User: The target is a bacterial CBS domain-containing protein.

Target sequence: MRVDFERLDRMPSVKVAMTPFPFCVDADAPLSDARAMMVEHGIHHLPVTEGDRLVGVISGREVALGTAISSVRDPAREPRIRDACVLHAYVVEDTAPLDEVVLHMAEERLGSALVVRRGKLVGVFTVTDACRHLGQWLRGRFGGPLDDEVA

Starting minibinder sequence: MKKIELEGFSLTMKREKQEDDGYYYLQFEYENKNGSKYYRHTLAEEDEVEEYEKEQIDYFKKYVKRKLQ

The predicted pose of the binder on its target:
Amino acid sequence: MRVDFERLDRMPSVKVAMTPFPFCVDADAPLSDARAMMVEHGIHHLPVTEGDRLVGVISGREVALGTAISSVRDPAREPRIRDACVLHAYVVEDTAPLDEVVLHMAEERLGSALVVRRGKLVGVFTVTDACRHLGQWLRGRFGGPLDDEVA
Amino acid sequence: MKKIELEGFSLTMKREKQEDDGYYYLQFEYENKNGSKYYRHTLAEEDEVEEYEKEQIDYFKKYVKRKLQ
């Protein structure tokens, strides 16, 4: 999905730049399910839900740490996603101004923002999304590597 | 509720009308041949529902094709 920042006459909301239809994991699922999702779909952050309720976010870091801690404290017990996930994820409304979201992520060193509408998860906005949009905008503005017009 | 099956994989799609008129909570459950399940969901306006479902069906078909190669 490409956003044409040059055609905008107002600050866009995070909705315009986010990844919609995020893959999610259930808080009560095994921690290994989160790792499997990340590998299968090439993603690094997963919203954690309980039904339609947003509980938090989990990344590969939390999976690795949670696995290591569980194997030491209680190796017979399978760790659950709720045991390792970040409960205080950065959550924004889909109408939040994009510049505020991006700058807040930079200031607080956050890898992602969870995007909601009417209390329901609708997207994820990641540092990778921000980098992709910036790269695409720069390429469109200044020309990138040789673009083969026949492609 | 709609379910699409292809080559042992399935996609189940569910619409939940919200209290606010004109909004639906869409839920997508993908099931692989080995029984593994993946979930996506979003909030959609009424006029977006069919388009969003079509997008997920297209994604599902491409995903299944890739996994069979």

Expert: All structures and outcomes discussed here are computed predictions, not laboratory measurements.

User: What happens if the binder takes Gln18 to Asp and Gln56 to Met?

Expert: The pair is predicted to be helpful, and this candidate becomes the parent sequence. Gln18, on the binder's second strand, only grazes the target's Lys120, whereas Asp forms salt bridges with the target's Arg117 and Arg118. In the binder's helix, Met56 rests against the target's Phe21 as Gln did. Complementary charge and a more hydrophobic contact are both plausible contributors, but their effects cannot be separated.

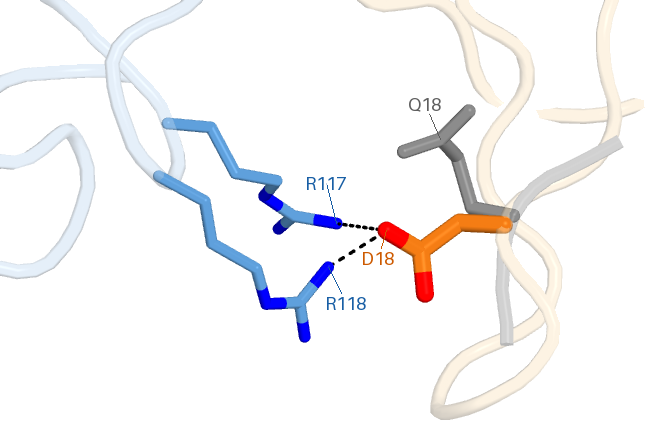
Gln18 to Asp near the target's Arg117 and Arg118, with the old binder laid onto the new pose, the old side chain gray, the new one orange and target residues blue. Each close-up shows one of several predicted models, with close polar atoms joined by dashes; a bond that most other predictions lack is treated as absent in the text.

User: What about Glu16 to Asn with Arg40 to Ile?

Expert: This candidate is predicted to be very harmful. The binder's Glu16 pairs with the target's Lys120, despite lying near the target's like-charged Asp52, while Asn makes no lasting contact. In a binder loop, Ile40 still lies against the target's Phe21 and Phe23 but lacks arginine's hydrogen bond to the Phe21 backbone. The binder's Asp18 and Asp20 also lose salt bridges. Either mutation could be responsible.

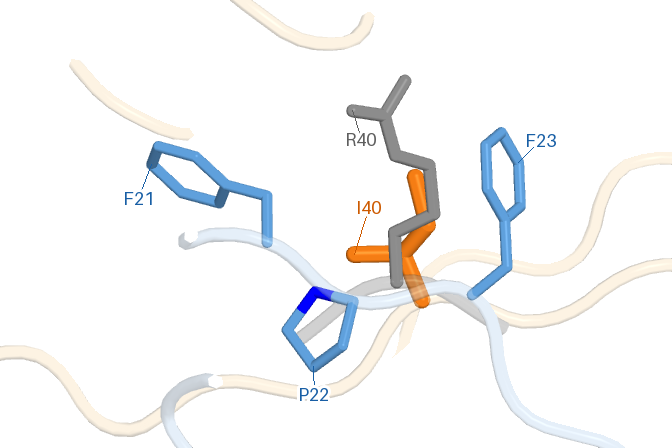
Arg40 to Ile beside the target's Phe21, Pro22 and Phe23.

User: And Tyr39 to Val, Arg40 to Ile and Met56 to Ile together?

Expert: They are predicted to be very harmful, and no reliable binding pose emerges. In the parent sequence, Tyr39 on the fourth strand makes a backbone hydrogen bond with the target's Cys24 and covers Cys24 and Val25, while the binder's Arg40 and Met56 meet the target's Phe21. Shorter, branched side chains may fit this surface poorly, though none can be singled out.

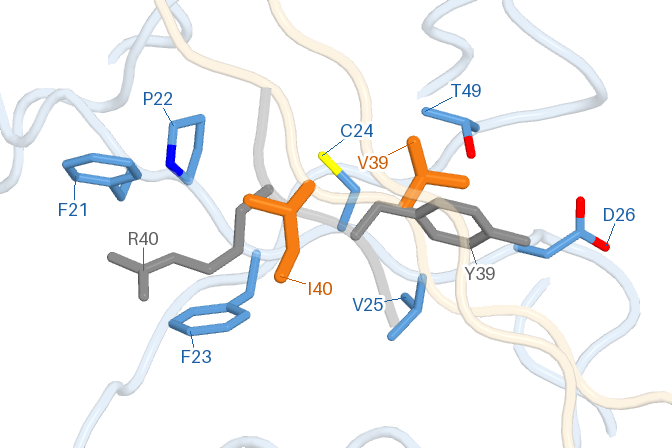
Tyr39 to Val and Arg40 to Ile, with the target's Phe21 through Asp26 and Thr49.

User: How does Tyr39 to Arg fare by itself?

Expert: It is predicted to be harmful. Arg keeps the backbone bond to the target's Cys24 and adds a salt bridge with the target's Asp26 and hydrogen bonds to its Thr49 and Gly51. However, the ring's packing on Cys24 and Val25 goes, as do the binder's Thr42 contacts with the target's Pro20 and Val122. The new polar contacts apparently do not make up for that.

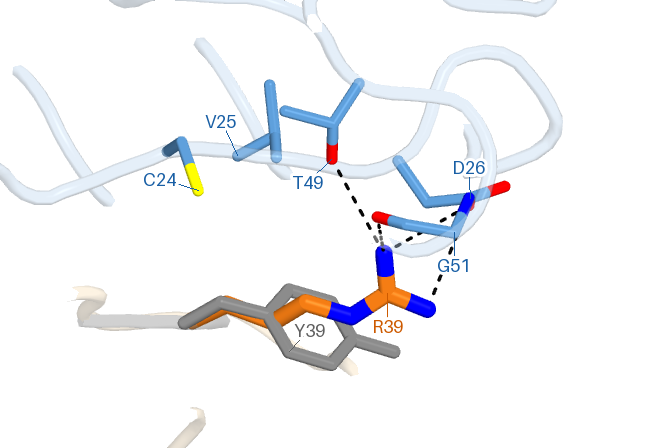
Tyr39 to Arg among the target's Cys24, Val25, Asp26, Thr49 and Gly51.

User: What do Glu16 to Asp, Tyr39 to Phe and Lys67 to Arg do?

Expert: Together they are predicted to be very harmful. The binder's Asp16 and Arg67 preserve the salt bridges to the target's Lys120 and Glu40, respectively, and its Phe39 holds the target's Cys24, though not Val25. Elsewhere, the binder's Thr42 loses the target's Pro20 and Val122, and its Asp18 loses the target's Arg117. These changes do not clearly explain so large a drop.

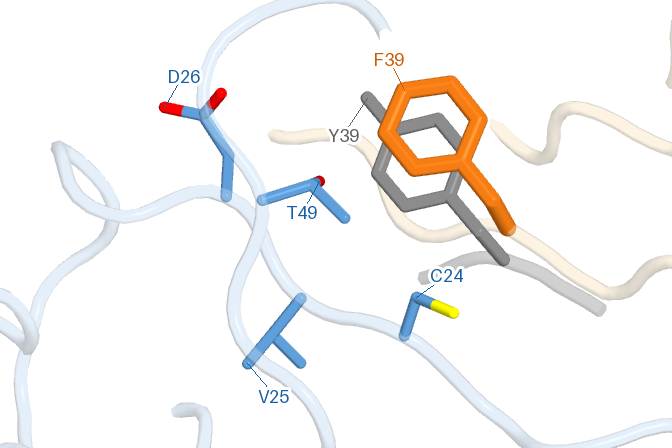
Tyr39 to Phe with the target's Cys24, Val25, Asp26 and Thr49.

User: Suppose the binder has Asp20 to Ala, Tyr25 to His and Tyr39 to Ile?

Expert: That is predicted to be very harmful, leaving the binder's placement uncertain. Ala cannot form the salt bridge from the binder's Asp20 to the target's Arg118. The binder also gives up Tyr25, which lies across the target's Arg117, Lys120 and Val122, and the Tyr39 ring over the target's Cys24. Any of these losses could matter.

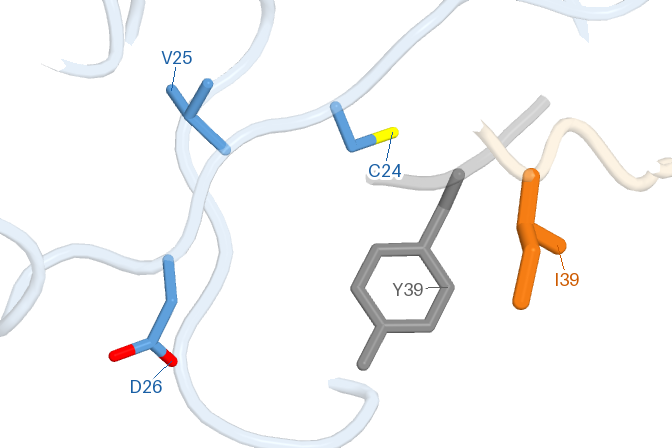
Tyr39 to Ile beside the target's Cys24, Val25 and Asp26.

User: How about Asp20 to Asn with Met56 to Arg?

Expert: This pair is predicted to be very harmful. Uncharged Asn20, in a binder loop, only brushes the target's Arg118, where Asp made a salt bridge. The binder's Arg56 still meets the target's Phe21 but brings a charge to a hydrophobic contact. Both are possible causes, and the binder's Arg66 also loses its bridge to the target's Glu40.

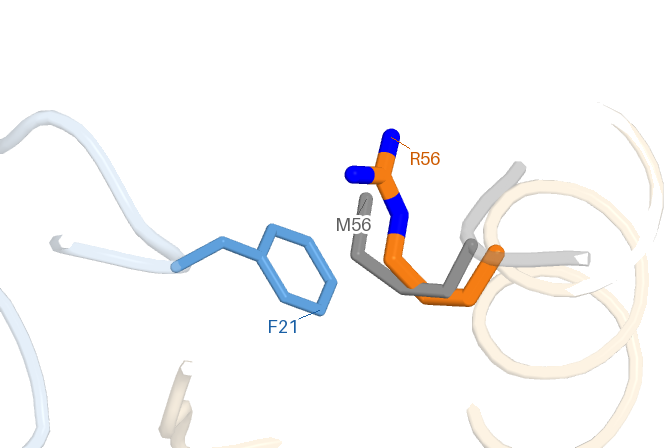
Met56 to Arg next to the target's Phe21.

User: What comes of Asp21 to Glu, Phe28 to Asn and Glu55 to Leu?

Expert: The combination is predicted to be very harmful, and the binder shifts position. Its residue 21 swaps salt-bridge partners from the target's Arg117 to Arg118. Its Asn28 offers the target's Phe21 a small polar group in place of a ring, and its Leu55 reaches the target's Met1 and Pro20, where Glu hardly touched Phe21. The shift may be what costs the binder's Glu16 and Asp18 their bridges to the target's Lys120 and Arg117.

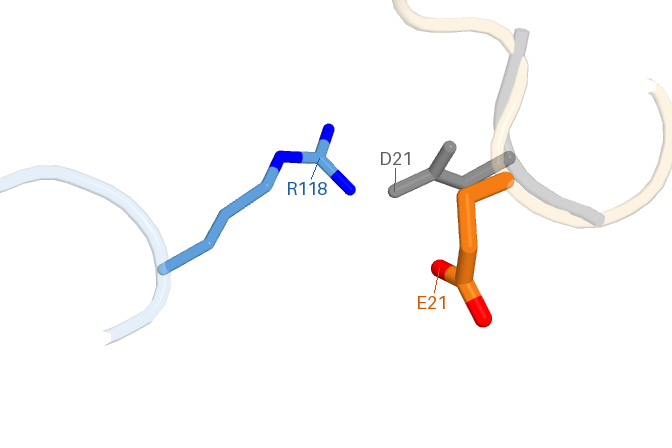
Asp21 to Glu near the target's Arg118, with the old binder laid onto the new pose.

User: And Tyr25 to Gln, His41 to Leu and Thr42 to Leu?

Expert: These are predicted to be very harmful, with no dependable pose. The binder's Thr42 normally sits against the target's Pro20 and Phe21 and hydrogen-bonds to its Val122 backbone, which a leucine side chain cannot do. The binder's Tyr25 ring is removed too, and its His41, whose backbone bonds to the target's Phe21, is replaced. The blame cannot be divided.

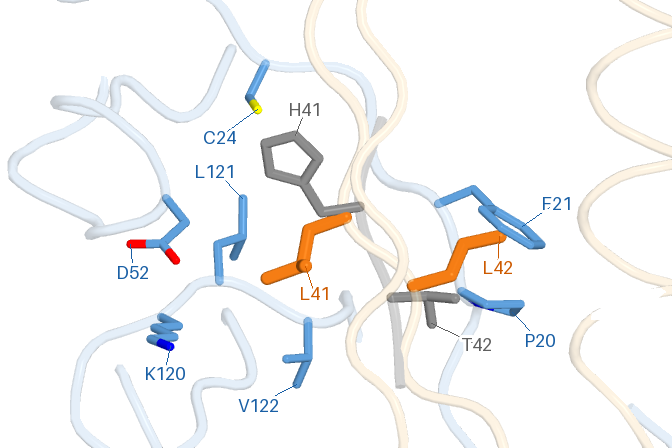
His41 to Leu and Thr42 to Leu, laid onto the parent sequence's pose, near the target's Pro20, Phe21, Cys24, Leu121 and Val122.

User: What about His41 to Pro with Tyr59 to Phe?

Expert: This candidate is predicted to be harmless but no better, so the parent sequence stays. The binder's Pro41 keeps the backbone bond to the target's Phe21 and adds packing on the target's Pro22, Cys24 and Leu121. Phe59, in the binder's helix, stays on the target's Phe23 and also touches the target's His41, while the binder's Tyr38 loses Phe23.

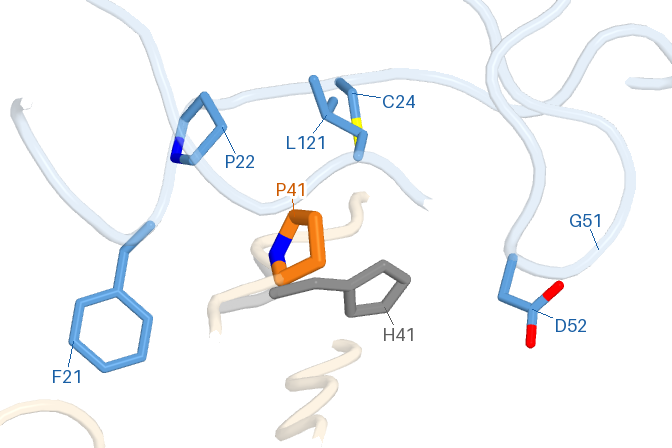
His41 to Pro with the target's Phe21, Pro22, Cys24 and Leu121.

User: And His41 to Pro alone?

Expert: It is predicted to be very helpful, and this candidate becomes the parent sequence. Pro retains histidine's backbone bond to the target's Phe21 and nestles against the target's Cys24 and Leu121. Its compact, nonpolar ring probably suits that patch and may stiffen the binder's loop. By comparison, Tyr59 to Phe appears to cancel this gain in the previous candidate.

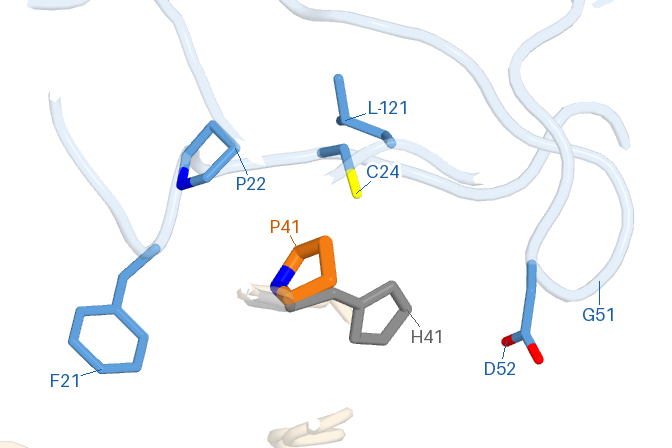
His41 to Pro near the target's Phe21, Pro22, Cys24 and Leu121.

User: What does Tyr39 to Ser do?

Expert: This mutation is predicted to be harmful. Ser keeps the backbone bond to the target's Cys24 but no longer packs against it, and the binder's Gln27 loses a hydrogen bond to the target's Asp52. As with Arg here, the backbone bond seems insufficient without tyrosine's packing.

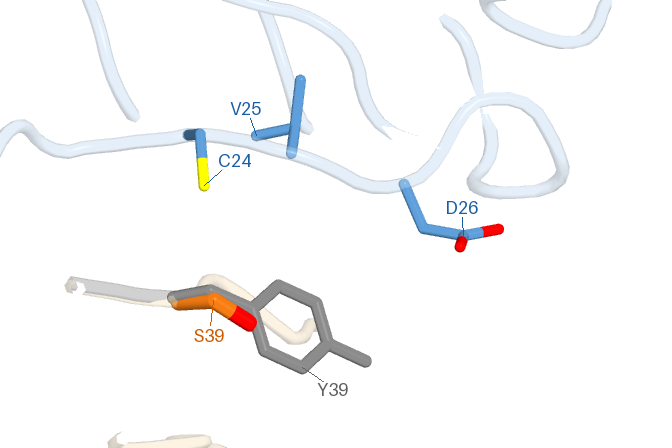
Tyr39 to Ser beside the target's Cys24, Val25 and Asp26.

User: How does Ser36 to Lys turn out?

Expert: It is predicted to be very harmful. Ser36, on the binder's fourth strand, makes only glancing contact with the target's Asp33, while Lys forms a salt bridge with it. The binder's Gln27 again loses the target's Asp52, but the contacts do not account for a penalty this large.

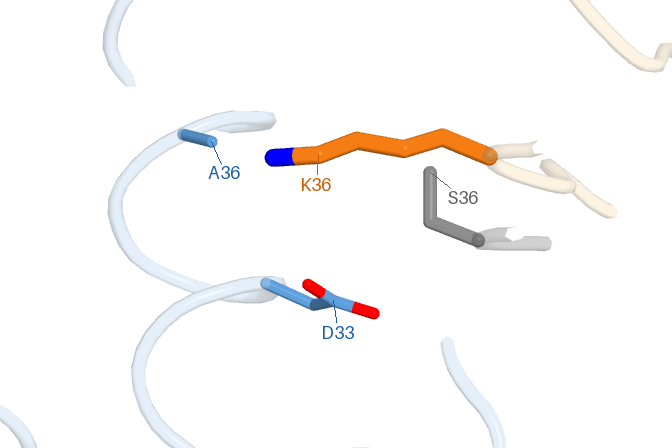
Ser36 to Lys near the target's Asp33 and Ala36.

User: And Ser36 to Lys combined with Tyr39 to Ser?

Expert: The two are predicted to be very harmful. The binder's Lys36 now leans on the target's Asp33 without a salt bridge, and its Ser39 keeps only the backbone bond to the target's Cys24. Each is unfavorable alone, and neither rescues the other.

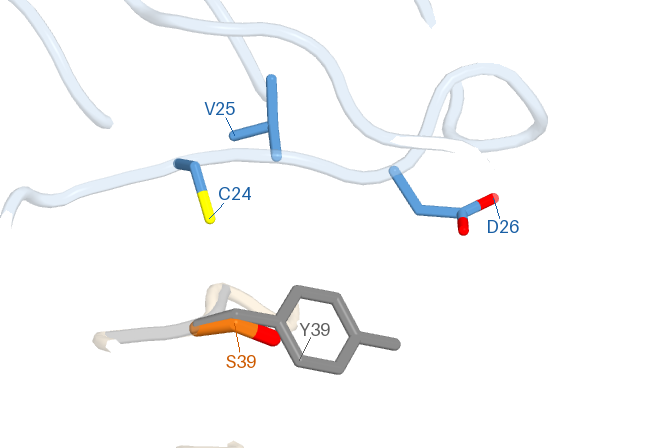
Tyr39 to Ser with the target's Cys24, Val25 and Asp26.

User: What about Glu7 to Lys with Tyr38 to Phe?

Expert: They are predicted to be harmless, with no gain to carry forward. The binder's loop position 7 makes no lasting target contact with either charge. Its Phe38 covers the target's Phe23 and Met37 just as Tyr does, suggesting that the hydroxyl is dispensable.

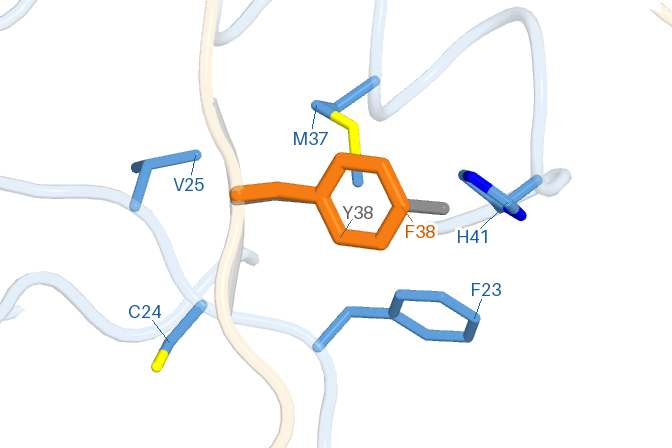
Tyr38 to Phe near the target's Phe23, Met37 and His41.

User: What is the effect of Lys14 to Arg?

Expert: It is predicted to be harmless, leaving things about level, and the parent sequence stays. Lys14, on the binder's second strand, has no steady partner, while Arg reaches the target's Asp52. That salt bridge alone apparently adds little.

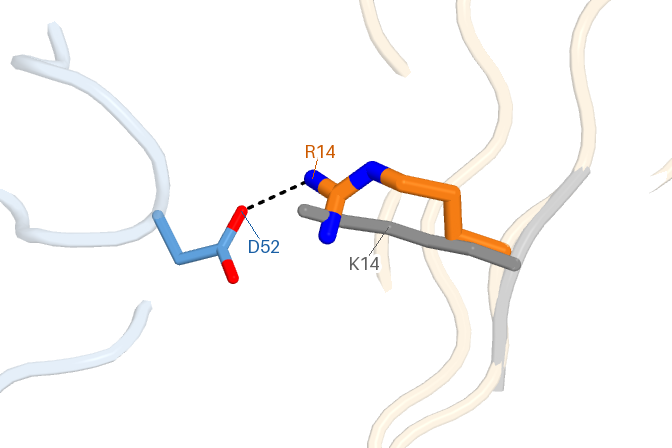
Lys14 to Arg beside the target's Asp52.

User: And Pro41 to Val?

Expert: That is predicted to be very harmful. Val keeps the backbone bond to the target's Phe21 and the contact with its Leu121, but trades the target's Cys24 for Pro22. The binder's Asp18, Gln27 and Thr42 also lose contacts. Since Val is nonpolar too, proline's advantage probably lies in its shape and rigidity.

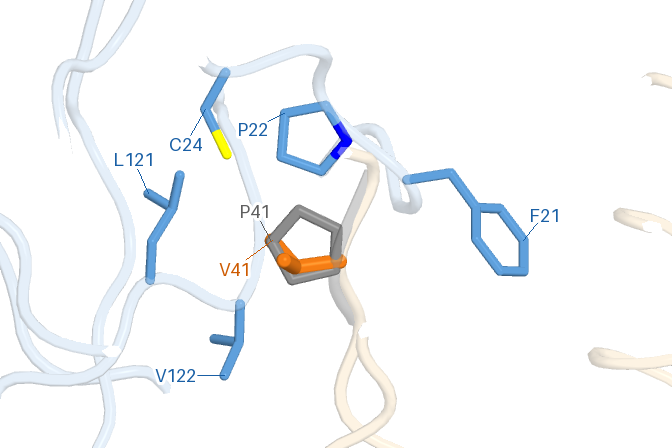
Pro41 to Val among the target's Phe21, Pro22, Cys24, Leu121 and Val122.

User: What happens with Lys14 to Arg, Tyr23 to Leu and Tyr38 to Phe?

Expert: This candidate is predicted to be helpful and becomes the parent sequence. The binder's Arg14 adds the bridge to the target's Asp52, its Leu23 takes over tyrosine's packing on the target's Lys15, and its Phe38 stays on the target's Phe23 and Met37. Only Leu23 has not appeared in a neutral candidate, but it is never tested alone, so the gain may need the combination.

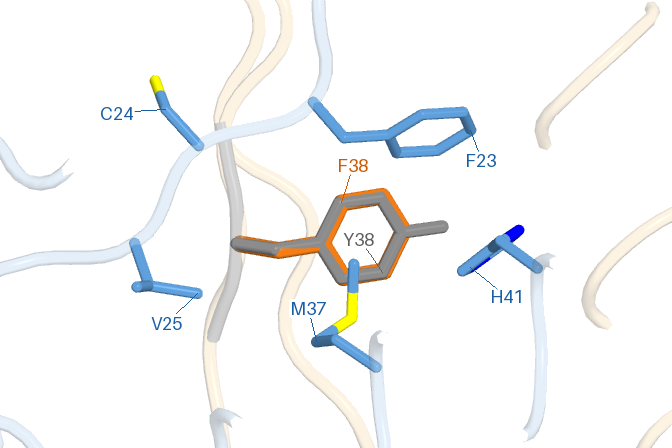
Tyr38 to Phe with the target's Phe23, Met37 and His41.

User: How does Asp21 to Trp fare?

Expert: It is predicted to be very harmful and is not kept. The binder's Asp21 pairs with the target's Arg117, whereas Trp finds no stable contact. The binder's Glu19 and Asp20 form new salt bridges, but its Leu23 and Thr42 lose contacts. This loop position seems to favor a small acidic side chain.

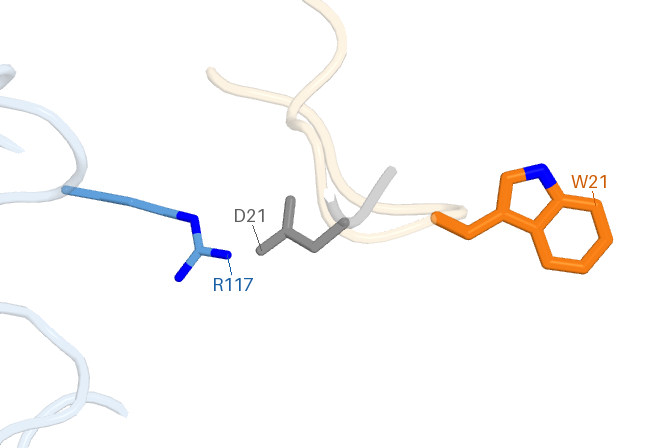
Asp21 to Trp near the target's Arg117.

User: Which design is best overall, and what does this target want?

Expert: The best carries Lys14 to Arg, Gln18 to Asp, Tyr23 to Leu, Tyr38 to Phe, His41 to Pro and Gln56 to Met. It is predicted to be far better than the start, with a confidently modelled interface.

Final sequence: MKKIELEGFSLTMRREKDEDDGLYYLQFEYENKNGSKFYRPTLAEEDEVEEYEKEMIDYFKKYVKRKLQ

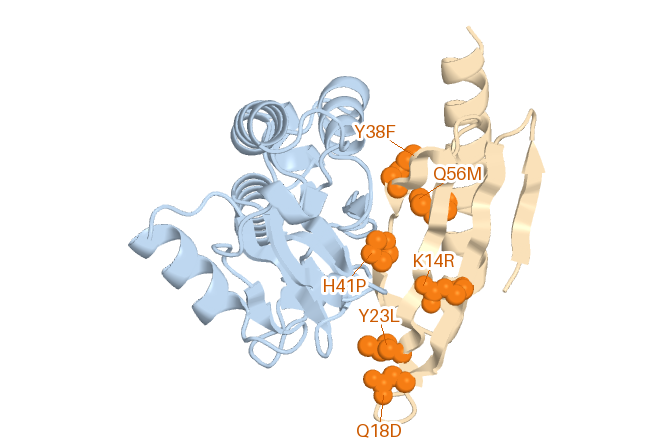
The final complex, with the target pale blue, the binder pale orange and side chains that differ from the start as orange spheres.

The predictions favor a binder whose backbone hydrogen-bonds to the target's Phe21 and Cys24, supported by tyrosine at binder position 39 and proline at 41, the clearest single gain. Around these, the best design keeps Arg40 and Thr42 bonded to the target's backbone, and uses Phe28, Phe38, Tyr52, Met56 and Tyr59 to cover the target's Phe21, Phe23 and Met37.

They also favor acidic side chains at binder positions 16, 18, 20 and 21, facing the target's Arg117, Arg118 and Lys120, with the binder's Tyr25 alongside. The binder's Arg66 and Lys67 complement the target's Glu40, although support for many of these positions comes only from contacts or combined mutations.

The predictions disfavor Arg or Ser at binder position 39, Val at 41, Lys at 36 and Trp at 21. An added salt bridge is not enough by itself, especially when it displaces existing packing.